# Nanobody variants against a HicA family toxin

The target is the type II toxin-antitoxin system HicA family toxin from *Piscirickettsia salmonis*.

Target sequence: MWFLLLSDKLDYNINIVTELMPISGKSVIRQLEKYGWKHTRTSGSHHIMKKQGLPPISVPVHANRDLGRGILKKIEKATGVTFE

Starting nanobody, numbered sequentially along the chain: QVQLVESGGGLVQAGGSLRLSCTASGRIDSNYAMAWFRQAPGKEREFLATVDLADGETYYMDSVKGRFTISRDKGKNTVYLQMDSLKPEDTAVYYCTASDLRTTFDYYWGQGTQVTVSS

A model of the two together, with the target as the first chain:
Amino acid sequence: MWFLLLSDKLDYNINIVTELMPISGKSVIRQLEKYGWKHTRTSGSHHIMKKQGLPPISVPVHANRDLGRGILKKIEKATGVTFE
Amino acid sequence: QVQLVESGGGLVQAGGSLRLSCTASGRIDSNYAMAWFRQAPGKEREFLATVDLADGETYYMDSVKGRFTISRDKGKNTVYLQMDSLKPEDTAVYYCTASDLRTTFDYYWGQGTQVTVSS
Repeated sequence: MWFLLLSDKLDYNINIVTELMPISGKSVIRQLEKYGWKHTRTSGSHHIMKKQGLPPISVPVHANRDLGRGILKKIEKATGVTFE
Repeated sequence: QVQLVESGGGLVQAGGSLRLSCTASGRIDSNYAMAWFRQAPGKEREFLATVDLADGETYYMDSVKGRFTISRDKGKNTVYLQMDSLKPEDTAVYYCTASDLRTTFDYYWGQGTQVTVSS
């Protein structure tokens, strides 16, 4: 797991919040775009997101279904973004 | 299964250059991104550069942009890291990675190659 430069900018208060909200892959992509990530292409059901200075990440999208909690947590750690 | 072999590390004087190579064995195709990371003693592993094998786009950590260049041999499963204007703070173990972008967080890692920059 990569430690992001943004880890020092993650509020430790976010780490106190005990549970992740259910959220779809589409919503994750929209929120990542607000934080400077760009959707660049799709490979199968995975949408490839890229941001300068960070490795690419893929977000699975299955209609409006919520992401699994494990996948969502990994995306949060990789990007430093806390979703809705 | 993917195995990654880095080479090209060594000792170099400050201001010098090195070119690291990473050759992948196994099934690497355009669905992959390849990247370089490094880890200095007592520090966390940090991202340096990546290339998306589908579109050739490259991304860099800001502190190495302009000094380091990631490239690939399109006909081979090989990526390179050209490191110019090396500084003592670039001393670290350098790792090659490959990630299948059809999945979230399936990463393959090389064993690493030492780069030491003397002042």

Every structure and outcome here is a model's prediction, not an experimental result.

## D55E and F105L

Let's talk about D55E with F105L. The pair is predicted to hurt binding severely. In the starting design, which is the baseline, CDR2's Asp55 forms a salt bridge with target Lys50, and CDR3's Phe105 rests against target Ile57, Lys74, Ile75 and Ala78. The variant cannot be placed reliably on the target, so the effects of the longer acid and the smaller hydrophobic group cannot be separated. The baseline stands.

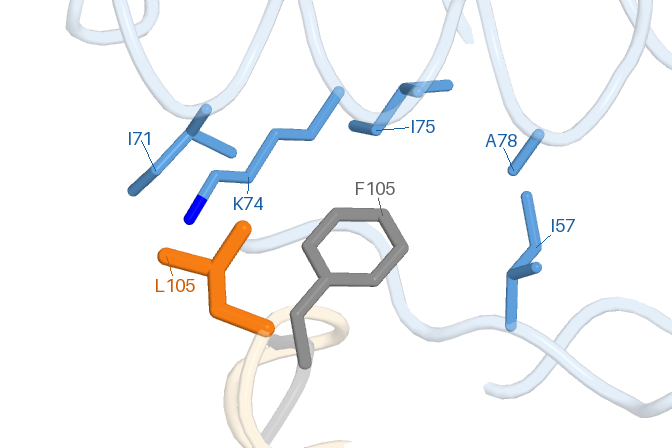
F105L beside target Ile57, Ile71, Lys74, Ile75 and Ala78, with the old side chain gray, the new one orange and target residues blue. Throughout, dashed lines are the polar contacts of just the one model drawn; only those that persist from model to model count as bonds in the text.

## T50G

The T50G variant looks like a worse binder than the baseline in the model. Thr50 in CDR2 sits against target Pro56, whereas glycine makes no lasting contact. Binder Tyr59 shifts toward target Leu54, Pro55 and Pro56, and binder Tyr60 loses its backbone hydrogen bond to target Gln52. Threonine probably fills a space that keeps this target loop seated, and it stays.

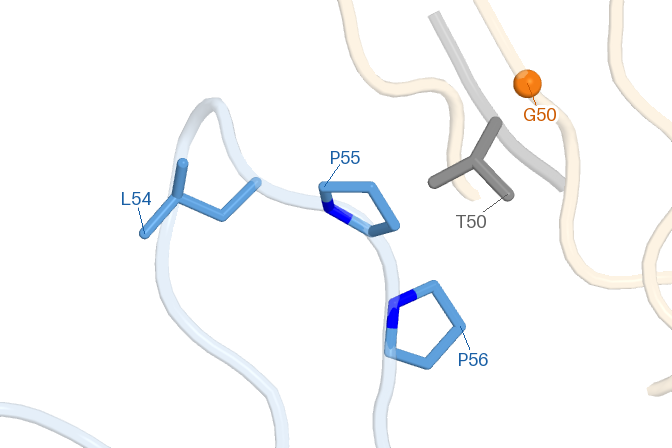
T50G beside target Leu54, Pro55 and Pro56.

## A54W and F105L

Predicted binding after A54W and F105L: improved. Trp54 in CDR2 lies against target Arg41 as alanine does, plausibly giving the charged group a broader surface. Leu105 keeps phenylalanine's partners, and binder Asp106 gains a salt bridge to target Lys74. Neither change can take sole credit, though leucine's acceptance here casts suspicion on D55E in the first variant. Both enter the baseline.

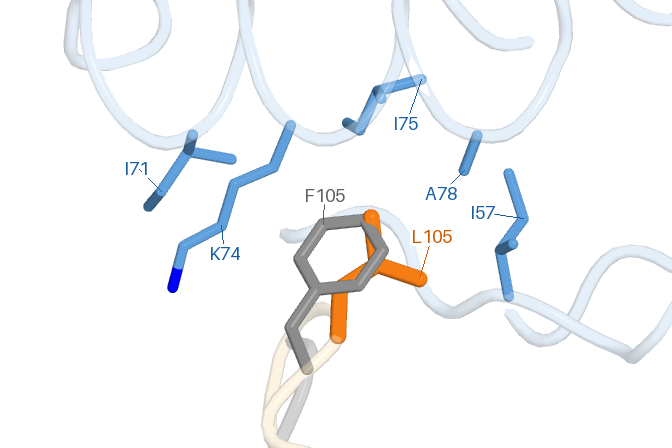
F105L among target Ile57, Ile71, Lys74, Ile75 and Ala78.

## D52K

The D52K variant is compared with the baseline, and its predicted binding is judged far worse. Asp52 in CDR2 forms salt bridges with target Arg41 and Lys50, while with lysine no dependable complex emerges. Putting a positive charge beside these basic residues probably turns attraction into repulsion. Asp52 stays.

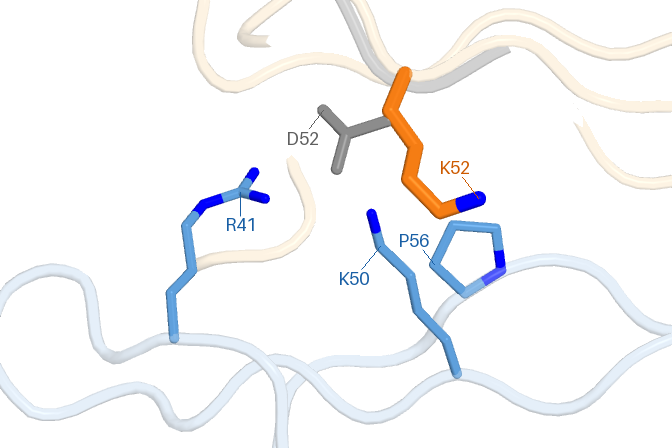
D52K near target Arg41, Lys50 and Pro56, with the variant laid onto the earlier design's pose.

## T50R and Y59W

Consider T50R with Y59W. Together they are expected to hurt binding greatly. In the baseline's CDR2, Thr50 meets target Pro56, and Tyr59 lies along target Lys50, Lys51 and Gln52. The variant finds no convincing orientation. Crowding from either larger side chain is plausible, as is repulsion between the new arginine and target Lys50. Neither change is kept.

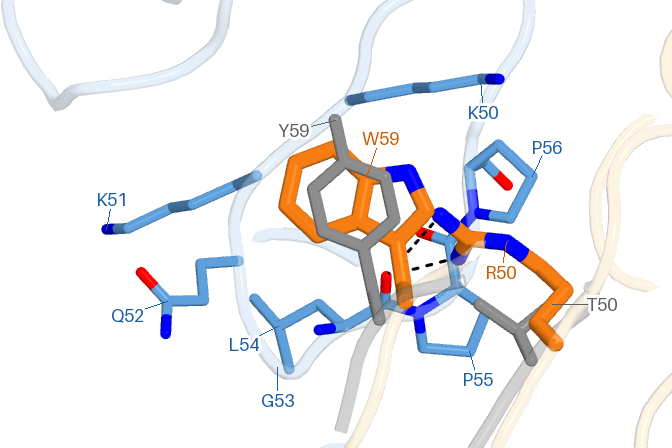
Y59W and T50R along the target stretch from Lys50 to Pro56.

## D55G and R102F

The variant with D55G and R102F looks like a much worse binder than the baseline in the model. Glycine removes the acid that pairs with target Lys50. Arg102 in CDR3 bonds to target His46 through its backbone, which phenylalanine could in principle also do. That makes the lost acid the simpler explanation, but there is no trustworthy complex to check it against. Both changes are dropped.

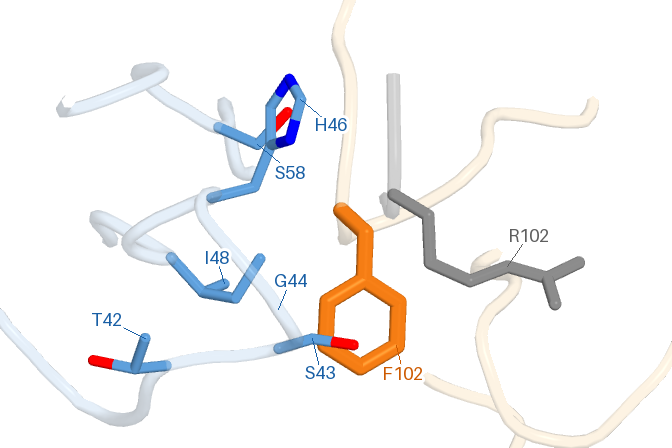
R102F near target Ser43, His46, Ile48 and Ser58, with the variant laid onto the earlier design's pose.

## L101V and L105I

Predicted binding after L101V and L105I: sharply reduced. In the baseline's CDR3, Leu101 nestles against target Ile48 and Pro56 and bonds through its backbone to target Ser58, while Leu105 covers target Ile57 and the adjacent helix. The variant's placement is uncertain. Both replacements are hydrophobic but branch closer to the backbone, suggesting that shape matters at one or both sites. The leucines stay.

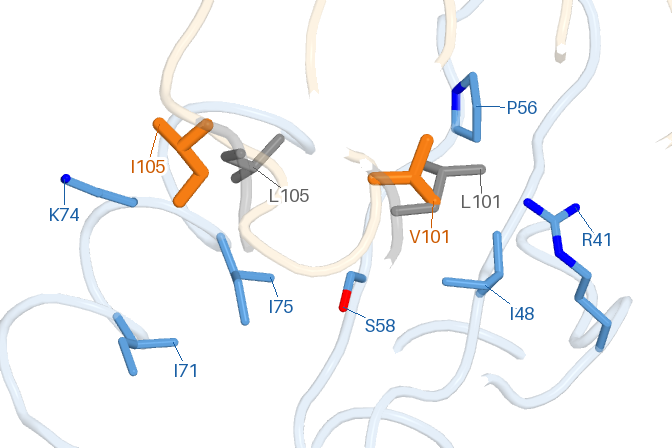
L101V and L105I with target Ile48, Pro56, Ser58, Ile71, Lys74 and Ile75.

## D55Q

Set against the baseline, the D55Q variant is judged far worse in predicted binding. Glutamine is longer than aspartate and neutral, so it cannot keep the salt bridge to target Lys50, and the model settles on no reliable arrangement. This lone change shows that binder position 55 is sensitive in its own right. Asp55 stays.

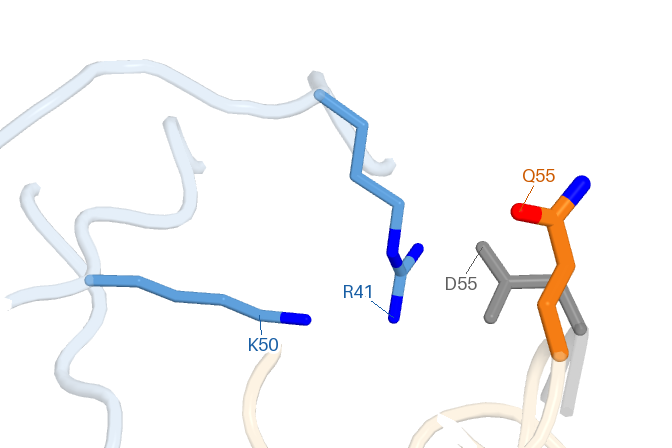
D55Q beside target Arg41 and Lys50.

## S99Q

Let's talk about S99Q. It is predicted to help binding. Ser99 in CDR3 has no consistent partner, whereas glutamine forms a hydrogen bond to the backbone of target Pro56. The backbone of binder Thr104 also gains a bond to target Lys74. The longer side chain apparently spans a gap that serine cannot, and may steady the loop. Gln99 joins the baseline.

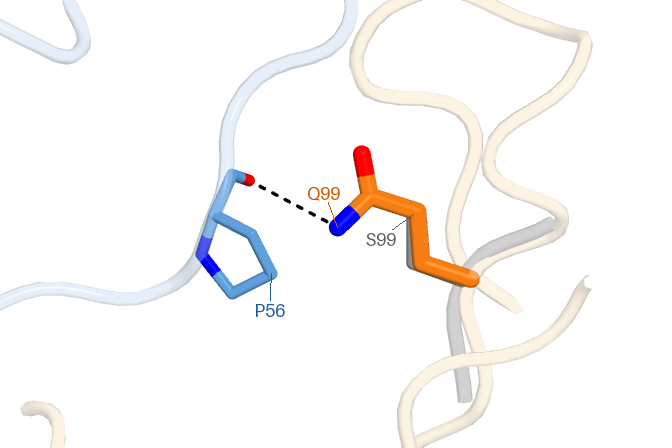
S99Q beside target Pro56.

## T103V

In the model, the T103V variant looks like neither a better nor a worse binder than the baseline. Thr103 in CDR3 only grazes target His46 and Ser58. The similarly sized valine makes a backbone hydrogen bond to that serine, but target Lys74 loses its bond to binder Thr104 and its salt bridge to binder Asp106. The gain and losses may cancel. Thr103 is retained.

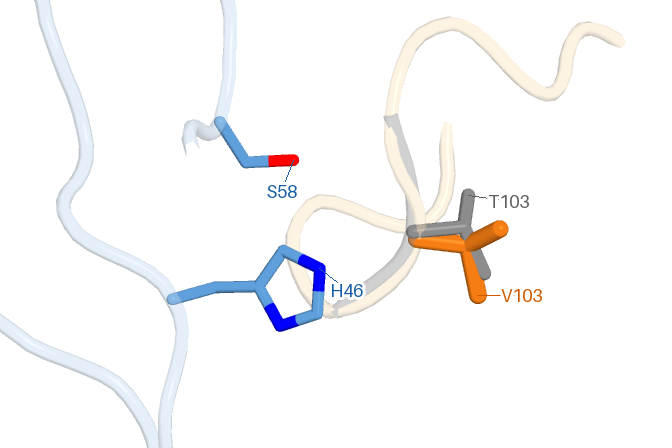
T103V beside target His46 and Ser58.

## D55E and D106N

Computed binding after D55E and D106N: greatly reduced. Glu55 keeps the negative charge yet loses hold of target Lys50, suggesting that the extra length misplaces the acid. In CDR3, Asn106 trades the salt bridge with target Lys74 for a hydrogen bond, and binder Thr104 loses its backbone bond to that lysine. Either site could contribute, and neither change is kept.

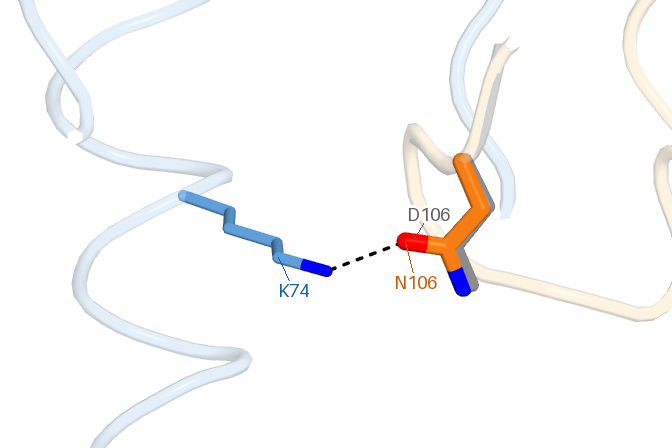
D106N beside target Lys74, with the old binder laid onto the new pose.

## T103Y and T104D

The variant with T103Y and T104D is weighed against the baseline, and its predicted binding is judged worse. Binder position 103 remains marginal as tyrosine. Binder Thr104 bonds to the backbone of target Ser58 and to target Lys74, and touches target Ile71 and Ile75; aspartate keeps only Ile71. Binder Gln99 and Leu105 also lose target Pro56 and Ala78, respectively. A charge may sit poorly beside the isoleucines, although tyrosine's bulk could also disturb the loop. The baseline stands.

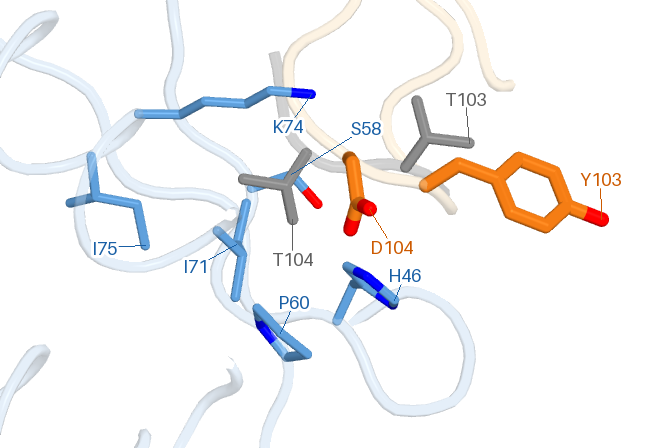
T104D and T103Y with target His46, Ser58, Pro60, Ile71, Lys74 and Ile75.

## D55N and T104V

Consider D55N with T104V. The pair is predicted to hurt binding badly. Both changes roughly preserve size while altering chemistry. Neutral Asn55 scarcely reaches target Lys50. Val104 lacks the hydroxyl that bonds to the backbone of target Ser58 and rests on target Pro60 and Ile71, while binder Leu105 loses target Ile75. Matching shape alone seems insufficient at one or both positions, and both changes are dropped.

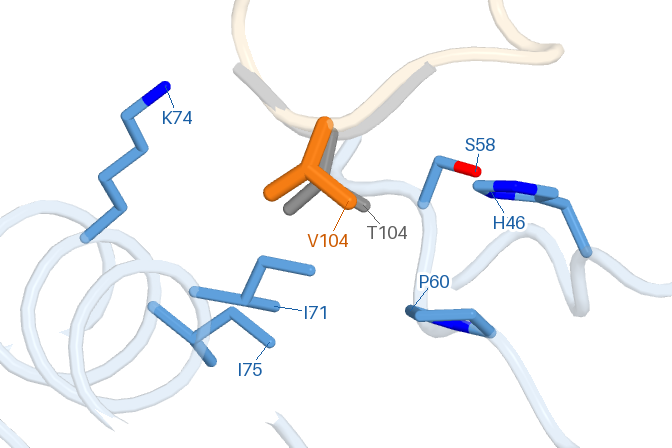
T104V with target His46, Ser58, Pro60, Ile71, Lys74 and Ile75.

## T103S and D106Y

The variant with T103S and D106Y looks like a worse binder than the baseline, as modelled. Ser103, like threonine, only brushes target His46 and Ser58. Tyr106 gives up the salt bridge to target Lys74 without finding another partner, and binder Thr104 loses its bond to the same lysine. The missing acid is a plausible cause, though T103V loses those contacts at no net cost. Neither change is kept.

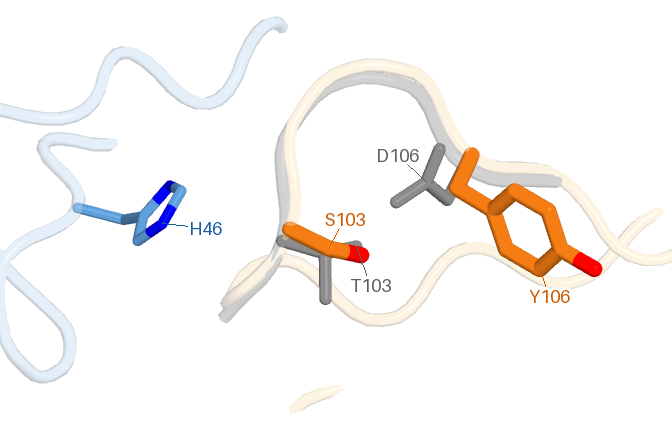
T103S and D106Y with target His46, the old binder laid onto the new pose.

## N31H and Y59A

Predicted binding after N31H and Y59A: improved. In CDR1, His31 is as peripheral to target Ser43 as asparagine is. Ala59 surrenders tyrosine's packing and merely skims target Gln52, Gly53 and Leu54, and binder Tyr60 loses its backbone bond to target Gly53. Binder Asp55, however, gains a salt bridge to target Arg41. Removing the ring may let CDR2 settle against the basic patch, but the contacts explain the gain only partly and neither change is tested alone. Both enter the baseline.

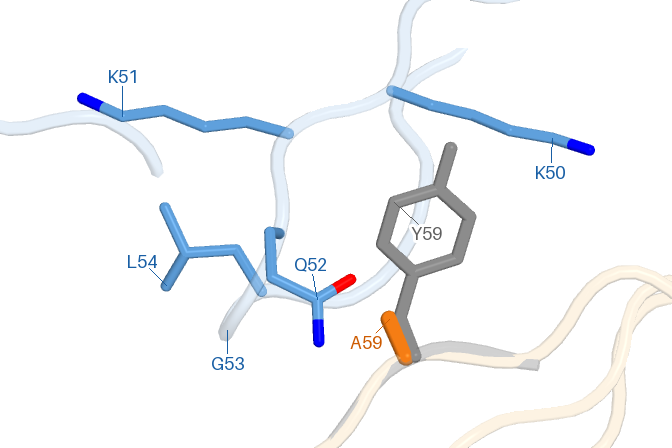
Y59A along target Lys50, Lys51, Gln52, Gly53 and Leu54.

## Q99S and L105F

The variant with Q99S and L105F is compared with the baseline, and its computed binding is judged worse. Both changes restore starting residues. Ser99 loses the bond to the backbone of target Pro56. Phe105 reaches target Ile57, which the baseline's leucine no longer does, but binder Thr104 loses target Lys74 and Ile75. This agrees with the benefit of S99Q alone, while leaving phenylalanine's share unresolved. Gln99 and Leu105 stay.

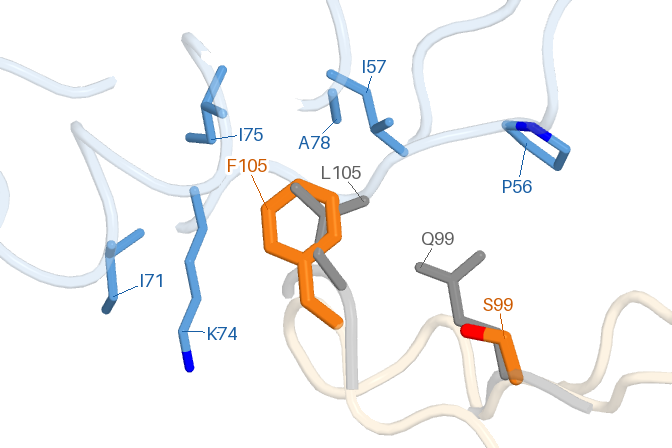
L105F and Q99S with target Pro56, Ile57, Ile71, Lys74, Ile75 and Ala78.

## The design with N31H, A54W, Y59A, S99Q and F105L

The best design carries these changes, has a confidently modelled interface and is predicted to bind far better than the start.

Final sequence: QVQLVESGGGLVQAGGSLRLSCTASGRIDSHYAMAWFRQAPGKEREFLATVDLWDGETAYMDSVKGRFTISRDKGKNTVYLQMDSLKPEDTAVYYCTAQDLRTTLDYYWGQGTQVTVSS

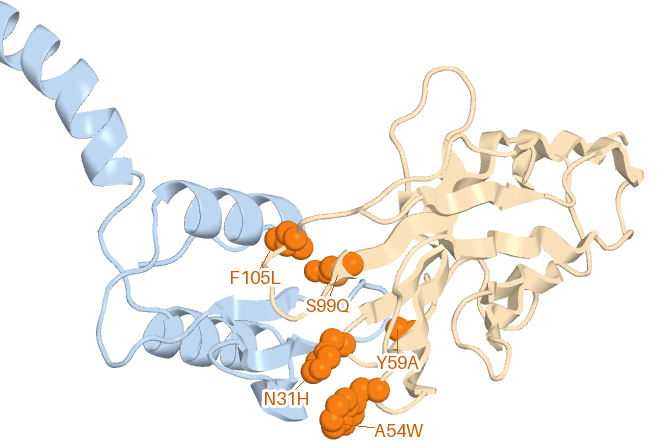
The whole final complex, with the target pale blue, the binder pale orange and side chains that differ from the start as orange spheres.

## What this target wants from a binder

The predictions favor an acidic CDR2, with Asp52, Asp55 and Glu57 facing the target's Arg41 and Lys50 patch. Position 55 appears to need both charge and short reach, since every variant replacing it fares far worse, although only glutamine is tried alone. Binder Trp54 covers target Arg41, while binder Phe47 and Thr50 support the target loop from Gly53 to Pro56.

In CDR3, they favor Gln99 reaching the backbone of target Pro56, leucines at 101 and 105 on hydrophobic surfaces, and Asp106 opposite target Lys74. Binder Thr104 suits its mixed site, offering a hydroxyl to the backbone of target Ser58 and a methyl to the nearby helix. Binder position 103 tolerates valine, and position 59 needs no aromatic ring, at least alongside His31.

The predictions argue against lysine at binder position 52, glycine at 50 and replacing Asp55. On the evidence of paired changes only, they also discourage enlarging 50 and 59 together, swapping both CDR3 leucines for beta-branched residues, and removing the Thr104 hydroxyl or the Asp106 charge.